The target was Mini-ribonuclease 3 from Cyanophyceae, or possibly one domain of it.

Target sequence: MPLEGLLCPTQGLAQYSEQQLRSLSPLALAYIGDAVFELFVRSRLLWPPQQVRTFHRQVVSHVRAEQQAQYLECLQPYLSAAEKDILRRARNAASGRKVRASLRDYRQATALEALLGYLYLTDAQRLIEILSYLPITPEVIPAEATQP

Its site combined helices bearing hydrophobic and acidic side chains with loops rich in basic ones. A 76-residue minibinder addressed this surface through its third and fourth helices.

Starting binder sequence: MSLREQAEEAARRGDRARFREVARAIGREMRRRGLTSDAAIDAAMRHLKHLYRAYFLFQGSEKEFVRILEEFLDEL

The two are predicted to dock like this:
């Protein structure tokens, strides 16, 4: 059974008006979206079973800020105007005084998380569709590559 | 007490000024030890992010946290 059972029917998805949703800070949306993305990545990489350290390493490679920034770039052609508005507001909330690659990556990752948090609260089908565009698959290590 | 433990303690206590100070100290220590790879920086920033969001979500702000990251990065 998919993880649909974790979404309580009385919570979240249909509980907020558009005005309430717009009043949620990008930080709060990103906080939700961080959990949503982590769960998705872990669920996608759980099979086949691997050593816990290998599994953790693979998850981290997908959730680090640089990778999330790249994923957001890949998604741009598929996003609606409303979704792009969420990204803009999240990036504006995370603006800083200095230009650094790692800060730019952080800002883009936070914007992706805010979008995913927004979709988690408003449109589960759209959330699943957006995530389906991301190339998140387990790393396969061929047996012949293993040292003696 | 390690710097990681100091950051966790400051966050658990709600002490944002101390948390910010410890974040700078983490940057200085990483520079001293040569831990300046993209992976090391990402891991430190993720740890700081998780603590900040877990303990300061309602008292803090994205602008404050970005400033904390800027100061951390300045020490590297």
């Amino acid at each position: 059974m998919p993880l649909e059972g974790l979404l309580c029917p009385t919570q979240g998805l249909a509980q907020y008006s558009e005005q309430q949703l717009r009043s949620l800070s990008p930080l709060a949306l990103a906080y939700i979206g961080d959990a949503v993305f982590e769960l998705f990545v872990r669920s996608r990489l759980l099979w086949p079973p691997q050593q816990v350290r290998t599994f953790h390493r693979q998850v981290v490679s997908h959730v680090r800020a640089e990778q999330q920034a790249q994923y957001l770039e890949c998604l741009q052609p598929y996003l609606s105007a409303a979704e792009k508005d969420i990204l803009r507001r999240a990036r504006n909330a995370a603006s800083g005084r200095k230009v650094r690659a790692s800060l730019r990556d952080y800002r883009q990752a936070t914007a992706l998380e805010a979008l995913l948090g927004y979709l988690y609260l408003t449109d589960a089908q759209r959330l699943i569709e957006i995530l389906s565009y991301l190339p998140i698959t387990p790393e396969v290590i061929p047996a012949e590559a293993t040292q003696p | 007490m390690s710097l990681r433990e100091q950051a966790e303690e400051a966050a658990r206590r709600g002490d944002r000024a101390r948390f910010r100070e410890v974040a700078r100290a983490i940057g200085r220590e990483m520079r001293r030890r040569g831990l300046t790879s993209d992976a090391a920086i990402d891991a430190a920033m993720r740890h700081l992010k998780h603590l900040y969001r877990a303990y300061f979500l309602f008292q803090g702000s994205e602008k404050e946290f970005v400033r904390i990251l800027e100061e951390f990065l300045d020490e590297l």

Nothing here was measured; all structures and outcomes were computed. Each candidate was made from the best design so far, the incumbent, and compared with it. Changes always refer to binder positions.

The first candidate was A54V+L73W. Ala54, in helix 3, grazed target Tyr31, while Leu73, in helix 4, lay against target Leu103 and hydrogen-bonded through its backbone to target Arg100. With these changes, predicted binding weakened sharply. No reliable complex emerged; tryptophan may have been too bulky for the space leucine occupied.

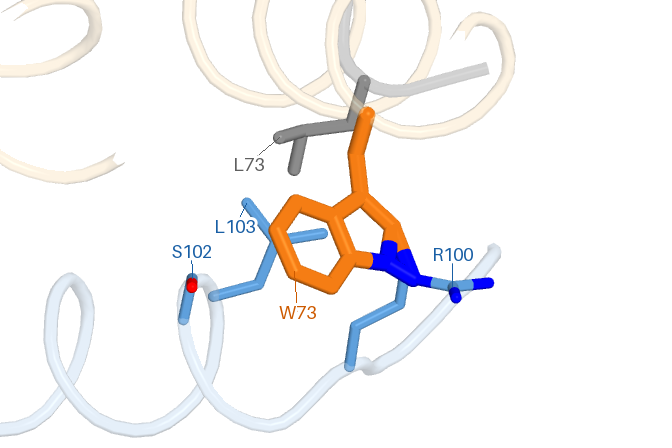
L73W beside target Arg100, Ser102 and Leu103, with the old side chain gray, the new one orange and target residues blue. The close-ups each come from a single predicted structure, whose polar contacts are dashed; only those that persist from model to model count as bonds in the text.

K49Y+L57V altered helix 3, where Lys49 formed salt bridges with target Asp34 and Glu113 and touched target Tyr106, and Leu57 rested on target Leu27 and Tyr31. Relative to the incumbent, modelled binding deteriorated greatly. The binder could not be placed with confidence, plausibly because tyrosine offered the acidic pair no positive charge.

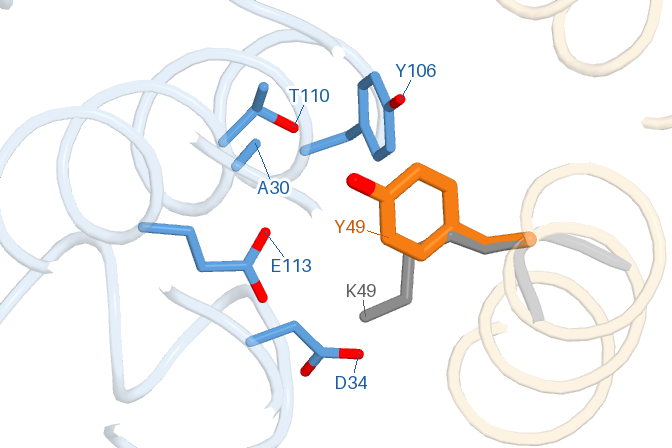
K49Y, overlaid on the incumbent's pose, near target Asp34, Tyr106 and Glu113.

In M45G+E70R, the replaced helix 3 methionine had touched target Ser102. The helix 4 glutamate had hydrogen-bonded to the backbone of target Arg97 and Lys98 and lain against target Lys98 and Leu103. The pair was predicted to leave the binder holding far less tightly. Its position was uncertain, but arginine could have repelled the basic loop, and glycine tends to destabilize helices.

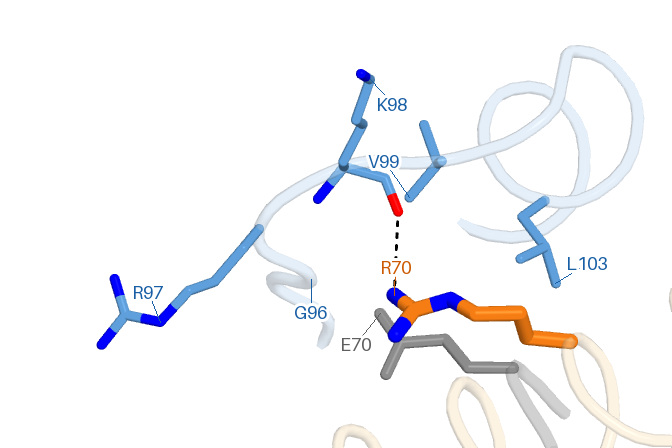
E70R beside target Arg97, Lys98 and Leu103.

R53V+D74I exchanged charges for branched hydrophobic groups. Arg53, in helix 3, contacted target Ala30 and Tyr31 and paired with target Asp34 and Glu113; Asp74, in helix 4, paired with target Lys98 and Arg100. The computed verdict was a severely impaired binder. No dependable arrangement was found, perhaps because charge complementarity had been reduced in both regions.

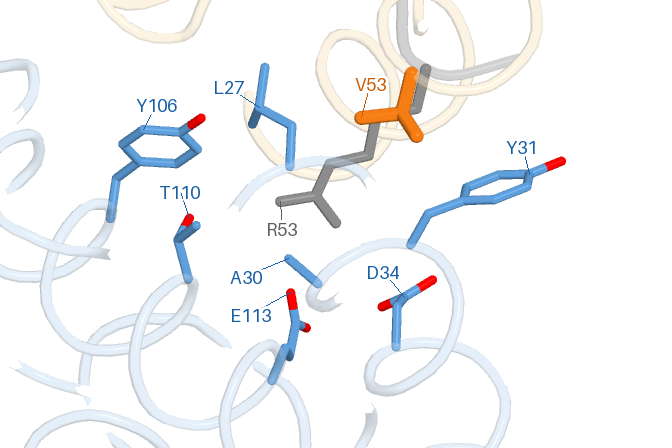
R53V among target Ala30, Tyr31, Asp34 and Glu113.

M45R+K63I replaced Met45, which touched target Ser102, and Lys63 of helix 4, which hydrogen-bonded to target Ser95. The prediction classed it as strongly affinity-reducing. New contacts could not be assigned, although an arginine near target Arg64 might have introduced repulsion, and isoleucine had no side-chain hydrogen bond to offer.

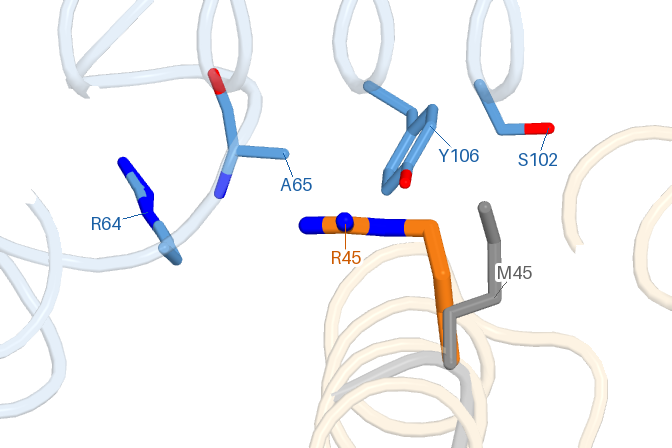
M45R, overlaid on the incumbent's pose, near target Arg64 and Ser102.

Next came R46M+L73V. Arg46, in helix 3, hydrogen-bonded to the backbone of target Val63, and Leu73 met target Arg100 and Leu103. With this pair, expected binding fell steeply. Met46 lay against target Arg64 and Val73 against target Arg100 and Leu103, but neither kept its predecessor's hydrogen bond, and binder Leu69 left target Leu103. These losses apparently outweighed a new salt bridge from binder Glu70 to target Arg107.

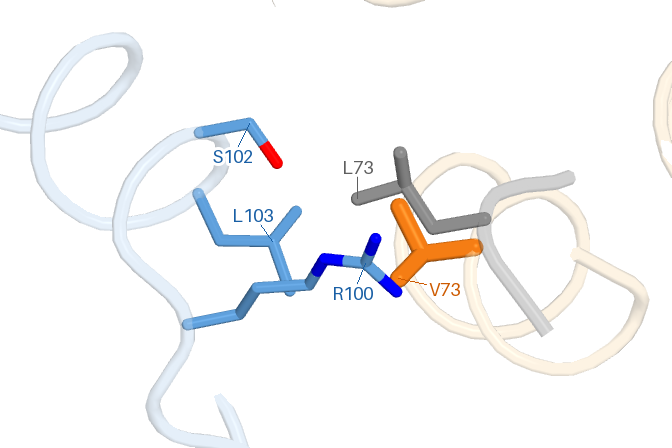
L73V beside target Arg100, Ser102 and Leu103.

R53K+L57F kept the positive charge facing target Asp34 and Glu113 and the hydrophobic character facing target Leu27 and Tyr31. Against the incumbent, predicted binding deteriorated badly. The model gave no trustworthy complex. Shape may have mattered as well as chemical class, since lysine lacks arginine's broad hydrogen-bonding group and phenylalanine is larger and flatter than leucine.

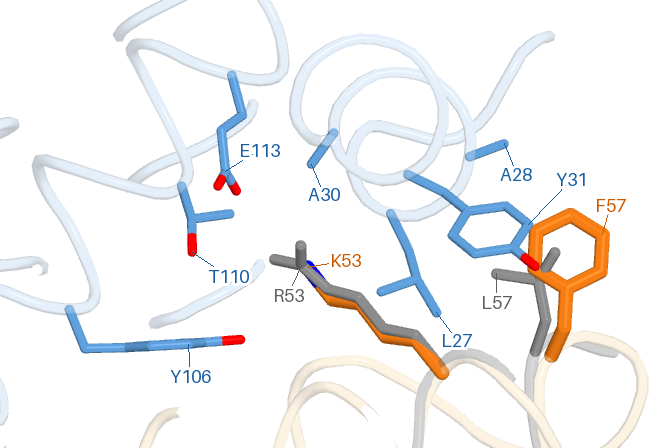
R53K+L57F, overlaid on the incumbent's pose, near target Leu27, Tyr31 and Glu113.

L57F+E62N combined the same leucine replacement with a change in helix 4, where Glu62 touched target Leu27 and Ala93 and hydrogen-bonded to target Tyr106. This was expected to leave the binder much less tightly bound. Placement was again unreliable. Asparagine may have fallen short of the tyrosine, though the phenylalanine shared with the previous candidate was also suspect.

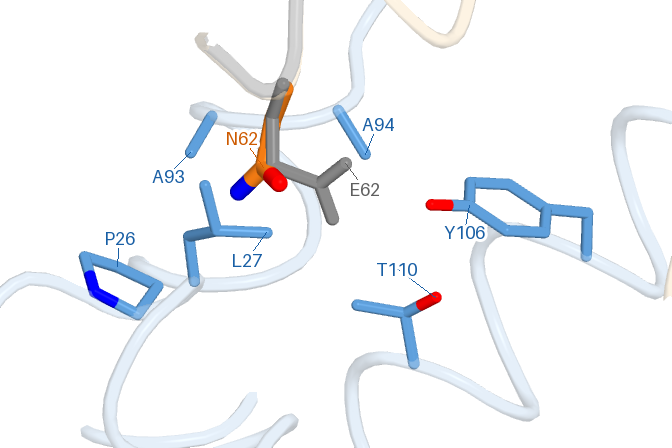
E62N, overlaid on the incumbent's pose, near target Leu27, Ala93 and Tyr106.

V66E+D74A moved a negative charge along helix 4. Val66 had rested on target Ala94 and Tyr106, and Asp74 had paired with target Lys98 and Arg100. The predicted verdict was an improved binder, which became the incumbent. Glu66 kept contact with target Tyr106 and formed a salt bridge with target Arg107, while binder Leu73 reached target Ser102. Ala74 made no lasting contact, binder Glu62 left target Ala93, and binder Glu70 lost its hydrogen bonds to the loop. The new ion pair may have offset these losses.

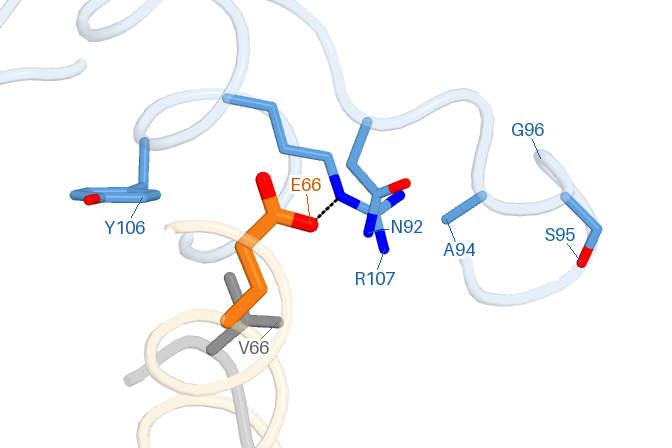
V66E beside target Ala94, Tyr106 and Arg107.

E66N+L73Y replaced that glutamate, with its contacts to target Tyr106 and Arg107, and Leu73, now against target Arg100, Ser102 and Leu103. It was computed to be strongly affinity-reducing. No convincing complex remained. Asparagine could not form the salt bridge, and tyrosine may have fitted poorly in leucine's place.

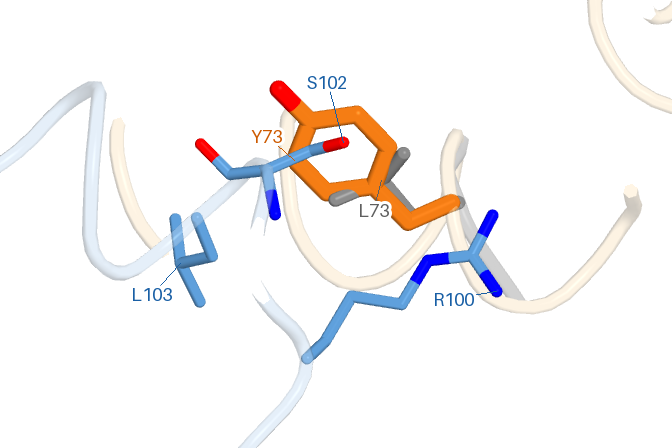
L73Y, overlaid on the incumbent's pose, near target Arg100, Ser102 and Leu103.

D42T+L69I involved Asp42 of helix 3, against target Arg64, and Leu69 of helix 4, against target Leu103 and Tyr106. With both replaced, modelled binding weakened greatly. The binder's location was unresolved. Both new residues branch next to the backbone, which helices tolerate less well, and threonine also removed a charge beside an arginine; either effect might have contributed.

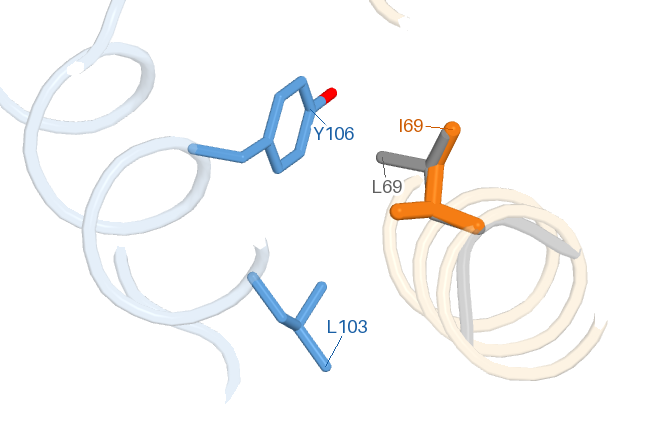
L69I, overlaid on the incumbent's pose, near target Leu103 and Tyr106.

R46H+A54Y changed residues that, in this incumbent, only brushed target Val60 and Tyr31, respectively. By comparison, predicted binding deteriorated sharply. His46 found no steady partner, and Tyr54 still only grazed target Tyr31. Elsewhere, binder Lys49, Arg53 and Glu66 lost contacts with target Asp34, Ala30 and Tyr106, respectively, suggesting that peripheral changes had disturbed the central interface.

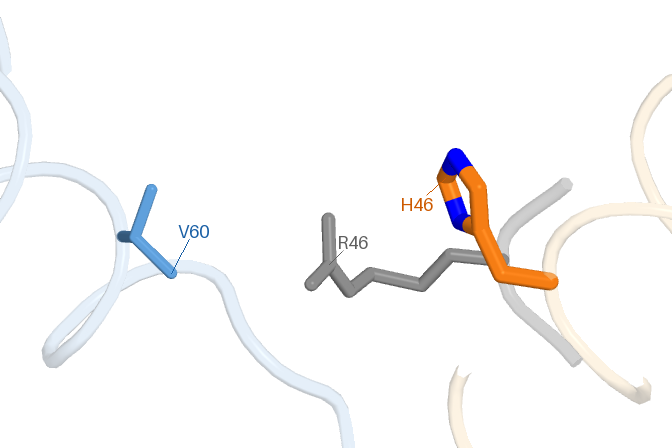
R46H beside target Val60.

L57A+E66D shortened Leu57, which covered target Leu27, Ala28 and Tyr31, and Glu66, which met target Tyr106 and Arg107. The model left this binder holding far more loosely. Ala57 merely skimmed its patch, Asp66 kept the salt bridge without the packing, and binder Leu73 left target Ser102. Retaining the charge apparently could not make up for lost packing.

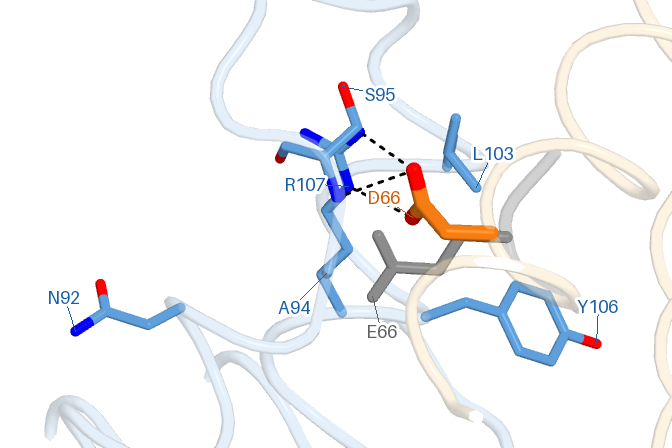
E66D beside target Tyr106 and Arg107.

E66Q+L76A neutralized the partner of target Arg107 and trimmed the terminal loop residue Leu76, which lightly touched target Arg100. The computed verdict was a greatly impaired binder. Gln66 lay against target Arg107 without the salt bridge or the contact with target Tyr106, and binder Lys49 lost its bridge to target Asp34. Ala76 remained marginal, so the lost ion pairs seemed the likelier cause.

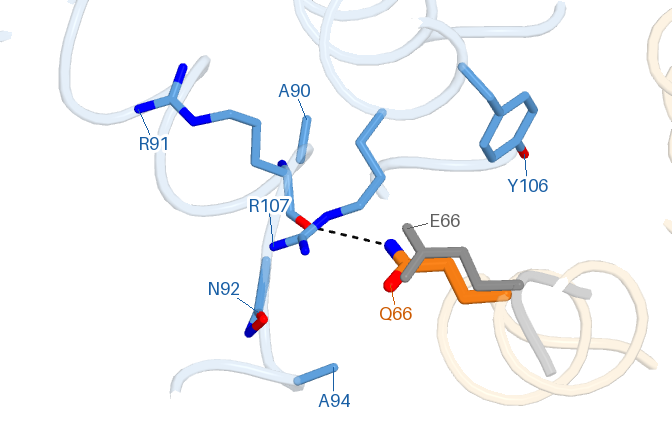
E66Q beside target Ala94, Tyr106 and Arg107.

A54P+A74D put proline where Ala54 grazed target Tyr31 and returned aspartate to position 74, where alanine had no stable partner. The prediction classed it as affinity-enhancing, and it became the incumbent. Pro54 settled against target Tyr31, and Asp74 paired with target Arg100. New hydrogen bonds joined binder His50 to target Asp34, and binder Arg53 to target Tyr106 and the backbone of target Ala30. Proline usually disrupts helices, but here its compact ring may have improved the fit, with the restored salt bridge possibly helping too.

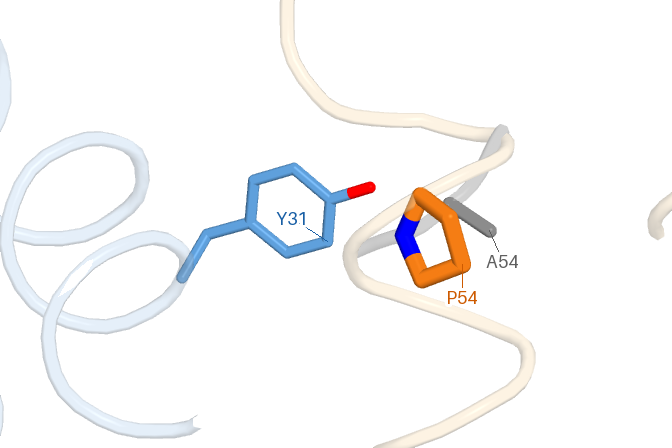
A54P beside target Tyr31.

H47F+E66V followed. His47, in helix 3, had no persistent target contact. Glu66 by now touched target Ala94 and Tyr106, paired with target Arg107 and hydrogen-bonded to the backbone of target Ser95. With these changes, predicted binding improved, and both were carried forward. Val66 rested on target Ala94 and Tyr106, binder Glu62 regained target Ala93, and binder Glu70 met target Gly96 and traded a salt bridge with target Arg97 for a bond to its backbone. Binder Arg53 lost its bond to target Ala30, and binder Leu73 its packing against target Arg100. Valine may have let the loop settle differently; Phe47 had no steady partner, so contacts could not explain any contribution from it.

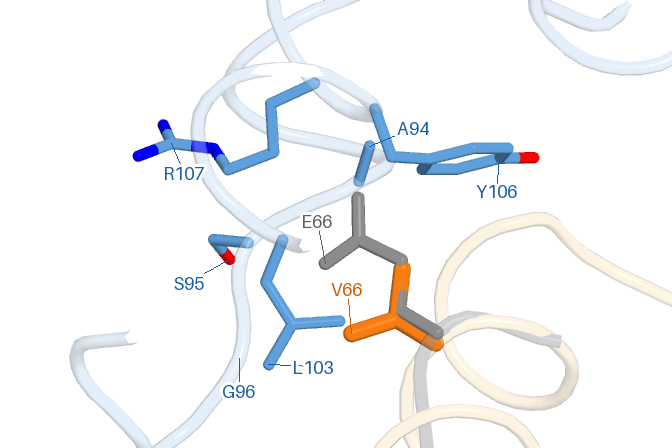
E66V beside target Ala94, Ser95, Tyr106 and Arg107.

V66F+E70Y placed aromatic rings where Val66 met target Ala94 and Tyr106, and where Glu70 engaged target Gly96, Arg97, Lys98 and Leu103. Relative to the incumbent, modelled binding deteriorated severely. No credible placement was obtained, possibly because the rings crowded the loop.

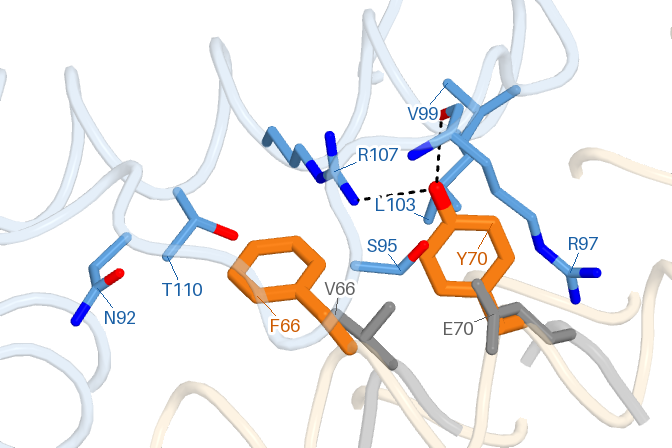
V66F+E70Y among target Ser95, Arg97, Leu103 and Arg107.

K63R+E70A changed Lys63, whose backbone hydrogen-bonded to that of target Ala93, and Glu70, which bonded to the backbone of target Arg97 and Lys98. The pair was predicted to leave the binder gripping much less tightly. Arg63 only brushed target Asn92 and Ala93, and Ala70 scarcely reached target Leu103. Binder Glu62 left target Leu27 and Ala93, while binder Val66 shifted from target Ala94 to Leu103. Removing the carboxylate probably released the loop.

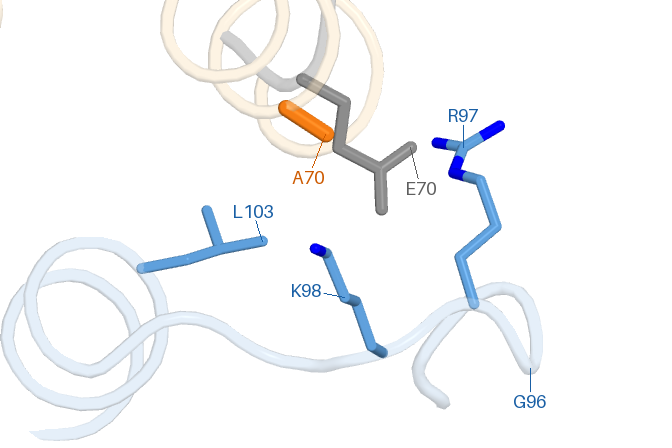
E70A beside target Gly96, Arg97, Lys98 and Leu103.

The best design overall was therefore the incumbent produced by H47F+E66V.

Final binder sequence: MSLREQAEEAARRGDRARFREVARAIGREMRRRGLTSDAAIDAAMRFLKHLYRPYFLFQGSEKEFVRILEEFLDEL

Because positions 66 and 74 had reverted, it differed from the start only by H47F+A54P, yet its predicted binding was far better and its interface was modelled with confidence. Neither change was tested alone, so the credit could not be divided.

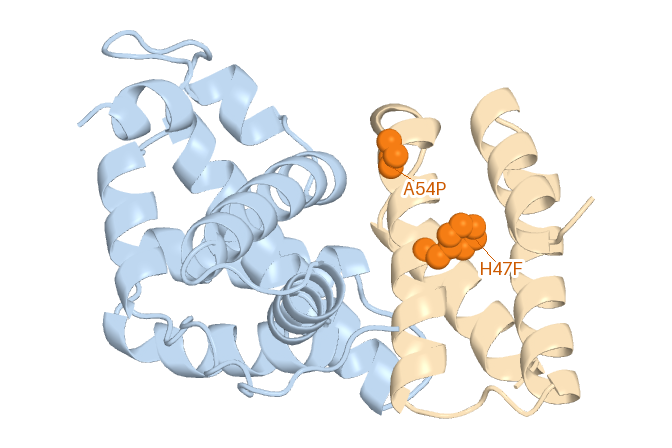
The final complex, with the target pale blue, the binder pale orange and the side chains changed by H47F+A54P as orange spheres.

On binder helix 3, the predictions favored Lys49 and Arg53 as positive partners for the acidic patch of target Asp34 and Glu113, supported by a hydrogen bond from binder His50. Beside them, compact Pro54 and aliphatic Leu57 covered the patch of target Leu27, Ala28 and Tyr31. Binder Asp42 and Met45 met target Arg64 and Ser102, while Phe47 was retained without an evident interface role.

On helix 4, they favored hydrophobic Phe65, Val66, Leu69 and Leu73 around target Leu103 and Tyr106, with glutamate a workable alternative at position 66. Acidic binder residues completed the interface: Glu62 for target Tyr106, Glu70 for the backbone of the basic loop, and Asp74 for target Lys98 and Arg100.

Although paired changes left individual blame uncertain, the predictions disfavored replacing binder Lys49, Arg53 or Glu70, placing aromatic rings at positions 54, 57, 66 or 73, and shortening Leu57 or Leu73. Even conservative replacements fared poorly, suggesting that this target called for the appropriate length and shape as well as charge.